Student: Here is the problem as I see it. The site is a helix with small alanines, a greasy leucine and charged arginines, lying beside a strand whose backbone can still hydrogen-bond. One binder has to satisfy oil, charge and backbone at once. The target is a putative pre-16S rRNA nuclease from Chloroflexota, and the binder is a 75-residue helical minibinder.

Target sequence: MRVLALDPGERRIGIAISDPTGTVARPLRTLVRKSKEDDLNTIASLVAEHDVGLVVIGQPLSLDGTKGPQARRIARYALALADHLPVPLVSWDERFTTAEAEEILHQNRRKKKNTPGLDAVAAAVILQRYLDSRSDE

Starting binder sequence: SERKEFISDLKEVLEAAKEGNASRFNILLNYVRSNYRDFPEYKRIAVDNLSRAERGEKDIKEAIRRVEESIKKLQ

Predicted complex (target, then binder):
């Protein structure tokens, strides 16, 4: 089944998608955030358009964890998305990726800040790691 | 009031579990893991019951019961 991944940032959401077998990730697009309702509708349209069977939302990388108001806002967004979508949504904690995978994410976040359009590439890195973690089970 | 916030958030996890809403349970439990990992009762209440139930290592109905009992003791 196809898997869609979301890497939500403050002003943009990186979006990636898998092949039909859920094996290889690729960048799909960057969504410039508008209202919550508009964002949810756009994501739901992508799920329907691509026949997506599962959505993965990445949690921010943190060695000491995300806490307080920011963590609550992220959880509320994920809940709203899960209620809105006709397919399952999984929250995935990136803290358990390999040291090499963490280094790649760190480098991509730096490039993301300096190069518009890399949000979807970061989402693809996250999605590929999720897909790889499931195949190792 | 960190205790009150913990109890409130924990009750949301329990409601998701009772509803059988796997996505909501996963999201809220991950939030509690992150937000309250340093809270004194966190491990005994959340990890020993709900995290084990999510992994299939404990019956979900038993986990709910144990957590509800622990909430009463905290209040």
């Amino acid at each position: 089944m196809r898997v869609l991944a979301l890497d939500p940032g403050e002003r943009r959401i990186g979006i990636a998608i898998s092949d039909p077998t859920g094996t290889v990730a690729r960048p799909l697009r960057t969504l410039v955030r508008k209202s919550k309702e508009d964002d949810l509708n756009t994501i739901a349209s992508l799920v329907a358009e691509h026949d997506v069977g599962l959505v993965v939302i990445g949690q921010p990388l943190s060695l000491d964890g995300t806490k307080g108001p920011q963590a609550r806002r992220i959880a509320r967004y994920a809940l709203a998305l899960a209620d809105h979508l006709p397919v399952p949504l999984v929250s995935w904690d990136e803290r358990f990726t390999t040291a090499e995978a963490e280094e790649i994410l760190h480098q991509n976040r730096r490039k993301k800040k300096n190069t518009p359009g890399l949000d979807a590439v970061a989402a693809a890195v996250i999605l590929q790691r999720y897909l790889d973690s499931r195949s190792d089970e | 009031s960190e205790r009150k916030e913990f109890i409130s958030d924990l009750k949301e996890v329990l409601e998701a579990a009772k509803e059988g809403n796997a996505s909501r349970f996963n999201i809220l439990l991950n939030y509690v893991r992150s937000n309250y990992r340093d809270f004194p009762e966190y491990k005994r209440i959340a990890v020993d019951n709900l995290s084990r139930a999510e992994r299939g290592e404990k019956d979900i109905k038993e986990a709910i019961r144990r957590v509800e009992e622990s909430i009463k003791k905290l209040q």

Tutor: Keep one caution in mind: every structure and every verdict on binding here is computed, and nothing has been measured. At the start, the binder's helix 2 does most of the work. I27 packs on the target's A78, L79 and L89, while the side chains of S23, N26 and N30 hydrogen-bond to the strand's backbone. On helix 1, D9 pairs with the target's R72.

Student: Y31 is on helix 2, facing the target's helix. I was wondering whether Y31E makes this a weaker binder than the parent sequence.

Tutor: Yes, a weaker binder is predicted. Y31 packs on the target's A71, R72 and A75 and hydrogen-bonds to R72. E31 still packs on R72 and A75, but A71 and the hydrogen bond are gone. An acid near an arginine sounds ideal, yet no salt bridge forms in the model, so the lost contacts probably cost more than the charge returns.

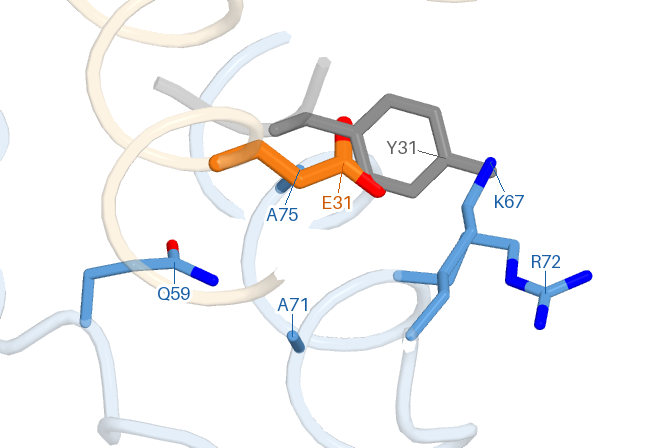
Close-up of Y31E, with the old side chain in gray, the new one in orange and the target's Q59, K67, A71, R72 and A75 in blue. Only one of the repeated predictions is pictured each time, with dashes for its possible hydrogen bonds; a bond that most other predictions lack is treated as absent in the text.

Student: D38 sits in the loop after helix 2. Would D38N strengthen the grip on the target?

Tutor: No, binding is expected to stay roughly where it was. D38 forms a salt bridge with the target's K67, and the neutral N38 has no lasting contact. That bridge probably contributes little here, perhaps because it lies at the edge of the site.

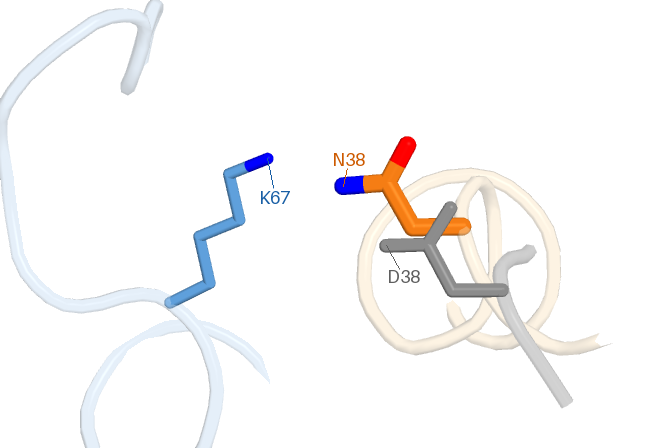
Close-up of D38N beside the target's K67.

Student: True or false: the N35T variant, changed near the end of helix 2, would outperform the parent sequence.

Tutor: False; the two are predicted to tie. The side chain of N35 hydrogen-bonds to the backbone of the target's G68, and the shorter T35 makes no steady contact. That hydrogen bond seems dispensable in this model.

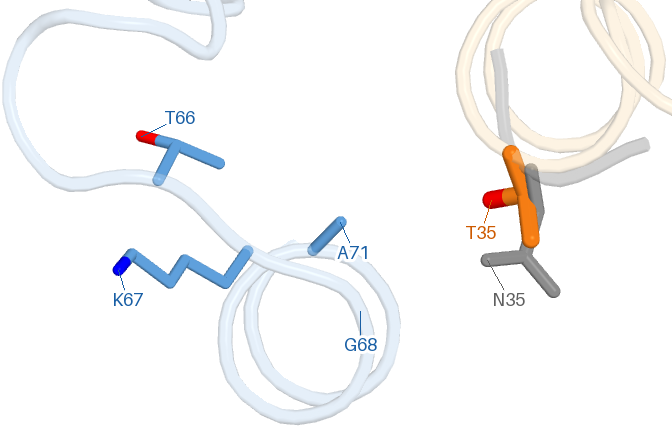
Close-up of N35T with the target's T66, K67, G68 and A71.

Student: Now two helix 2 substitutions together, L28I + Y31Q. Is this variant a weaker binder?

Tutor: Yes, weaker by prediction. L28 packs on the target's L79, and Y31 has the contacts we discussed. With both changed, the model can't place the binder reliably, so there are no new contacts to interpret. Nor can we divide the blame between the two substitutions.

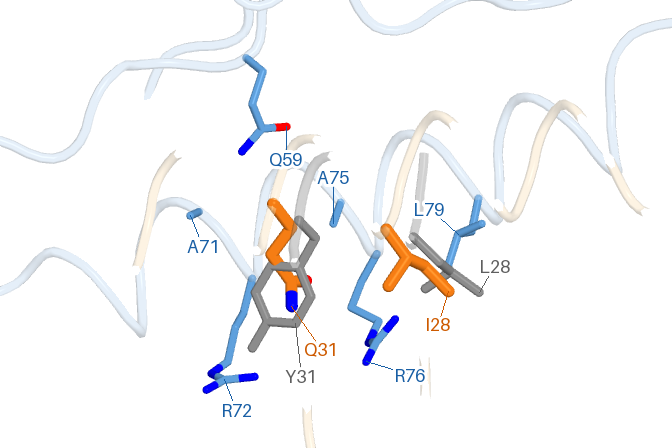
Close-up of L28I + Y31Q with the target's Q59, A71, R72, A75, R76 and L79.

Student: N30 is on helix 2, facing the target's strand. Would N30T strengthen the grip?

Tutor: Yes, the prediction is stronger binding, so T30 joins the parent sequence. N30 packs on the target's Q59 and hydrogen-bonds to the backbone of S91. T30 keeps both and also packs on S91 and D93, while the neighbouring I27 now reaches S91. Threonine's mix of a hydroxyl and a methyl plausibly suits a place that offers both backbone and packing surface.

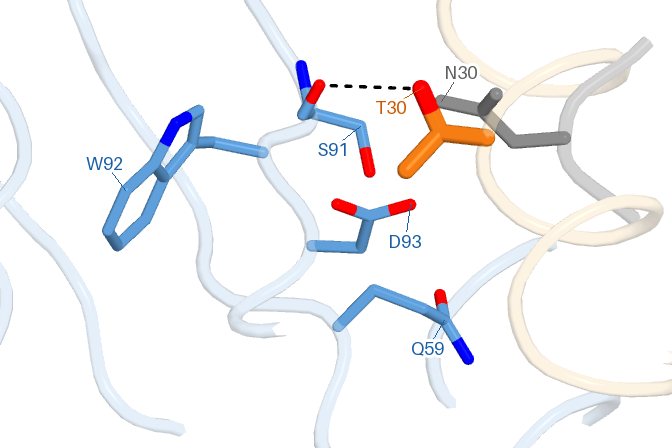
Close-up of N30T with the target's Q59, S91, W92 and D93.

Student: Next is E2M + I27L, one substitution at the start of helix 1 and one in the middle of helix 2. True or false: it would outperform the parent sequence.

Tutor: False; it is predicted to do far worse. E2 pairs with the target's K67, and I27 packs on A75, A78, L79, L89 and S91. In the variant no dependable placement emerges. Methionine gives up a charge, and leucine reshapes a buried contact, but this pairing can't show which matters more.

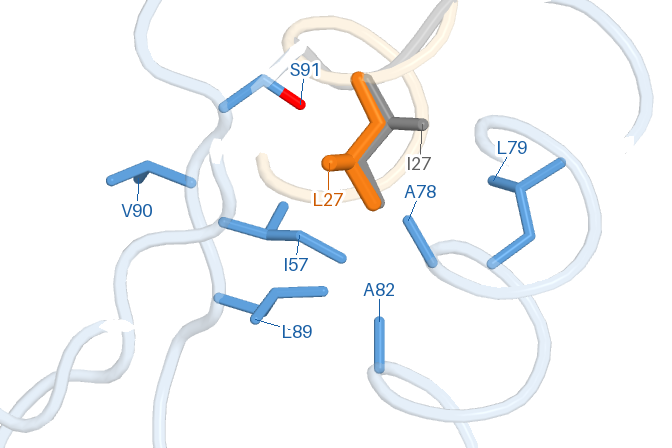
Close-up of I27L, from the E2M + I27L variant, with the target's I57, A78, L79, A82, L89, V90 and S91.

Student: Back to position 30, with threonine now in the parent sequence. I was wondering if T30Y makes a weaker binder.

Tutor: Yes, weaker is the expectation, even though tyrosine touches more. Y30 packs on the target's Q59, S91, W92 and D93 and hydrogen-bonds to the backbone of Q59. What disappears is T30's hydrogen bond to the backbone of S91, along with I27's packing on S91. The larger ring probably disturbs a fit that the smaller side chain allows.

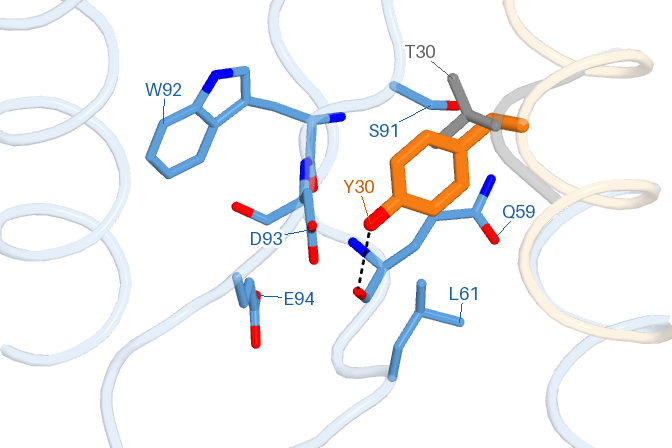
Close-up of T30Y with the target's Q59, L61, S91, W92, D93 and E94.

Student: And Y31W, trading one aromatic for a larger one on helix 2? Would that strengthen the grip?

Tutor: No, it is predicted to weaken the grip severely. Y31's packing on the target's A71, R72 and A75, and its hydrogen bond to R72, have no clear replacement, because the modelled complex loses its definite arrangement. Tryptophan's extra bulk is a likely reason.

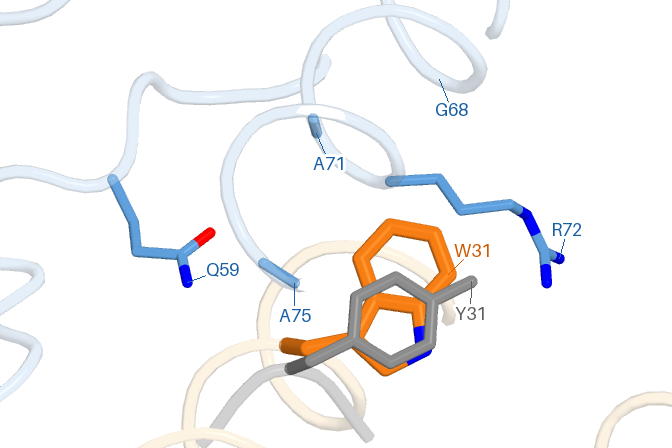
Close-up of Y31W with the target's Q59, G68, A71, R72 and A75.

Student: R33 is on helix 2, close to the target's R95, so two positive charges sit near each other. True or false: R33W would outperform the parent sequence.

Tutor: False; it is predicted to underperform. R33 does sit near a like charge, but its own backbone also hydrogen-bonds to R95. W33 packs on R95 and F96, and that hydrogen bond is no longer seen. The contacts don't fully explain the result, since the variant removes a repulsion and gains packing.

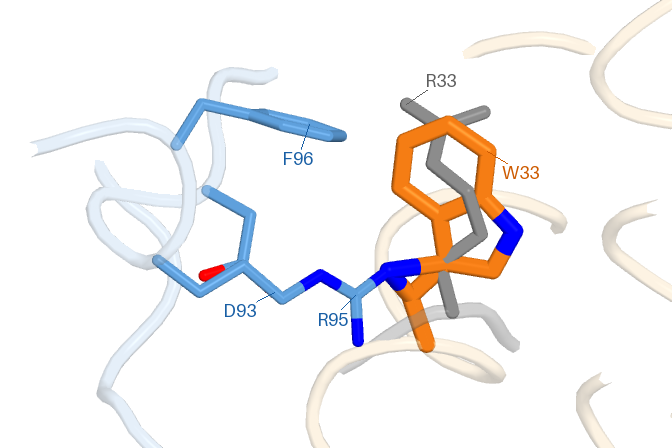
Close-up of R33W with the target's D93, R95 and F96.

Student: I27S puts a small polar side chain at the greasy centre of helix 2. Does it make a weaker binder?

Tutor: Yes, and far weaker in the prediction. I27 packs on the target's A75, A78, L79, L89 and S91, and with S27 the model finds no trustworthy docking. This is a single substitution, so the loss belongs to position 27. Serine is probably too small and too polar to fill that greasy contact.

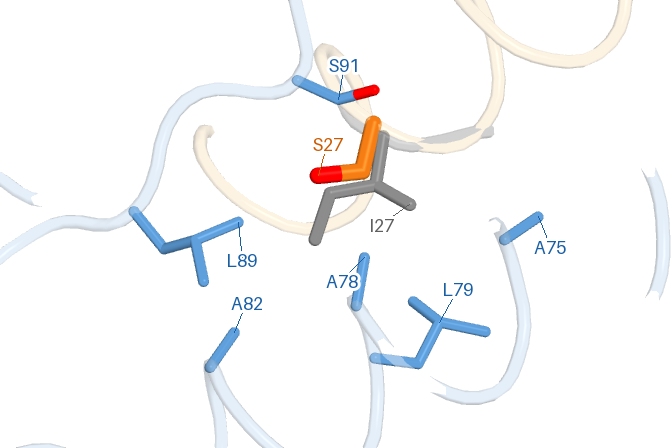
Close-up of I27S, laid onto the earlier design's pose, with the target's A75, A78, L79, A82, L89 and S91.

Student: Now N35Q + D38N, at the end of helix 2 and in the loop beyond. Would the pair strengthen binding?

Tutor: Yes, stronger binding is predicted, and both substitutions enter the parent sequence. N35's hydrogen bond to the backbone of the target's G68 gives way to Q35 packing on K67. D38 has no steady contact in this parent, and N38 only grazes G65. Elsewhere, the binder's E5 gains a salt bridge with K67, while N26 stops packing on V90. D38N alone was neutral in an earlier parent, but N35Q was never tried alone, so the credit stays shared.

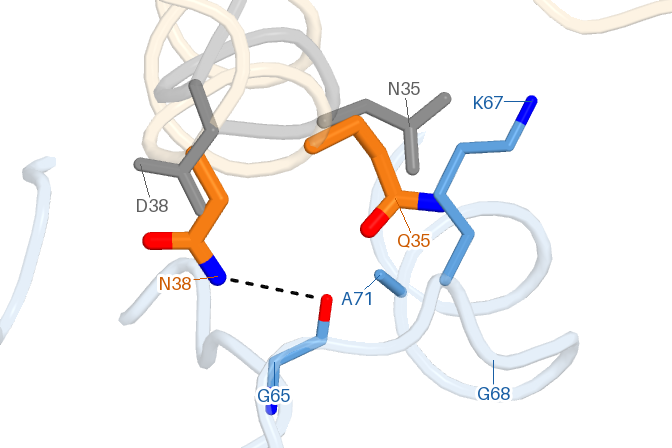
Close-up of N35Q + D38N with the target's G65, K67, G68 and A71.

Student: K18 is on helix 1. True or false: K18R would outperform the parent sequence.

Tutor: False; a tie is predicted. Neither side chain has a steady contact with the target, and both are positively charged, so little changes.

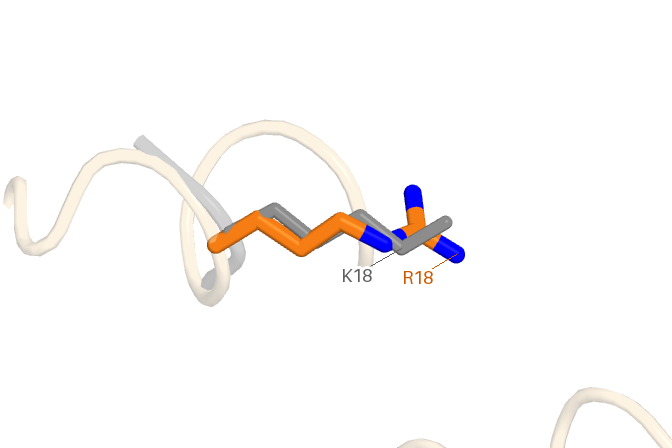
Close-up of K18R, with no target residue near enough to be drawn.

Student: What about I27Q + Q35K, both on helix 2? Is that a weaker binder?

Tutor: Yes, far weaker by prediction. I27's greasy packing and Q35's packing on the target's K67 are both put at risk, and the model gives no firm placement for the variant. Glutamine is polar where the surface is oily, and K35 would bring a positive charge towards K67. Either could hurt, and the pair doesn't separate them.

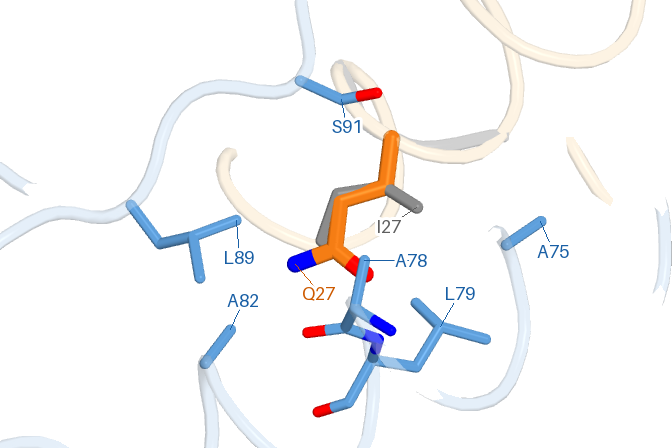
Close-up of I27Q, from the I27Q + Q35K variant, laid onto the earlier design's pose with the target's A75, A78, L79, A82, L89 and S91.

Student: Y31A would strip away a side chain that packs on the target's Q59, A71, R72 and A75 and hydrogen-bonds to R72. Would it strengthen the grip?

Tutor: Yes, surprisingly, the model favors it, and A31 is carried forward. A31 itself only brushes Q59, A71 and A75. Around it, E5 switches its salt bridge from K67 to R72, Y36 hydrogen-bonds to R72, and S34 packs on Q59. L28's packing on L79 and Q35's on K67 are lost. A plausible reading is that the small alanine leaves R72 free for better partners, whereas E31 still occupied it.

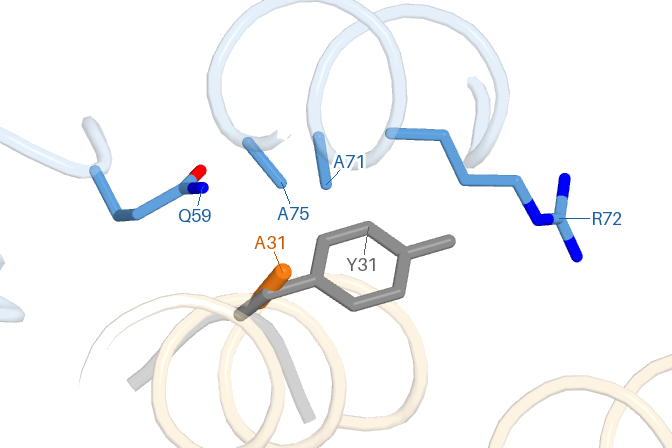
Close-up of Y31A with the target's Q59, A71, R72 and A75.

Student: So Y36, near the end of helix 2, now touches R72. True or false: Y36T would outperform the parent sequence.

Tutor: False; it is predicted to underperform. Y36's hydrogen bond to the target's R72 vanishes, and T36 finds no steady contact. S34 also loses its hydrogen bond to the backbone of P60. Threonine is probably too short to replace tyrosine here.

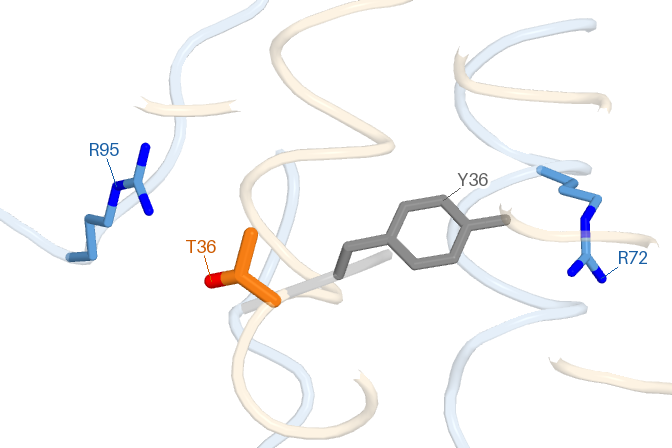
Close-up of Y36T with the target's R72 and R95.

Student: And E5W, on helix 1, where the glutamate pairs with R72? Does it make a weaker binder?

Tutor: Yes, far weaker in the prediction. E5's salt bridge with the target's R72 has no counterpart, and the variant yields no convincing bound arrangement. Tryptophan brings bulk but no negative charge to offer an arginine, which probably explains much of the loss.

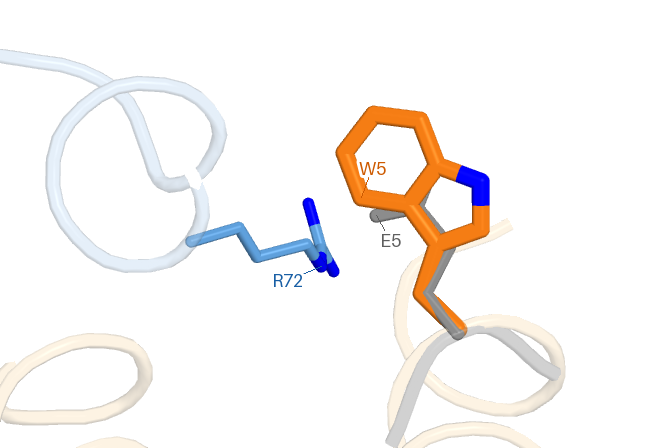
Close-up of E5W, laid onto the earlier design's pose, with the target's R72.

Student: Which sequence comes out on top, then?

Tutor: The one carrying N30T, Y31A, N35Q and D38N, which is predicted to bind far better than the starting design.

Best binder sequence: SERKEFISDLKEVLEAAKEGNASRFNILLTAVRSQYRNFPEYKRIAVDNLSRAERGEKDIKEAIRRVEESIKKLQ

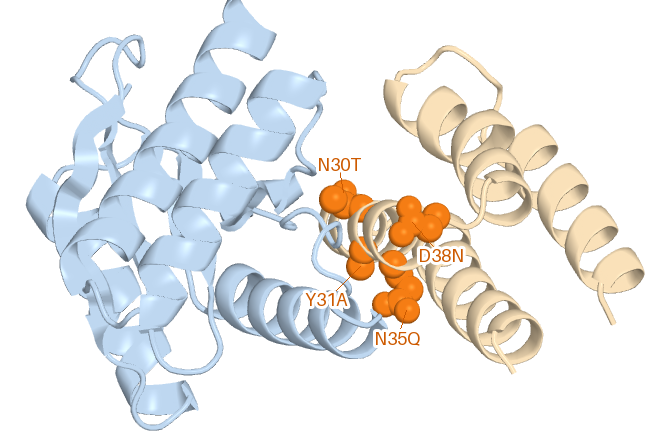
The whole final complex, with the target in pale blue, the binder in pale orange and the side chains that differ from the start as orange spheres.

Student: What does this target want from a binder?

Tutor: The predictions favor a greasy, well-fitted residue at position 27, against the target's A75, A78, L79, L89 and S91. Isoleucine is the best tried; serine alone fails badly, while leucine and glutamine failed only in company. Position 30 favors threonine, small enough to pack and able to hydrogen-bond to the backbone of S91.

Around the target's arginines, the predictions favor acids on helix 1. E5 and D9 pair with R72 and E12 with R76, though only E5 was tested. Y36 adds a hydrogen bond to R72, and position 31 favors a small alanine, at least in the later parent where it was tried. R33, which pairs with D93 in the final model, is preferred to tryptophan.

Q35 and N38 help as a pair, with their shares unknown, and position 18 tolerates lysine or arginine. What to avoid is serine at 27, and extra aromatic bulk at 5, 30, 31 or 33. More contact did not always mean stronger predicted binding: Y30 touched more and fared worse, while A31 touched less and fared better.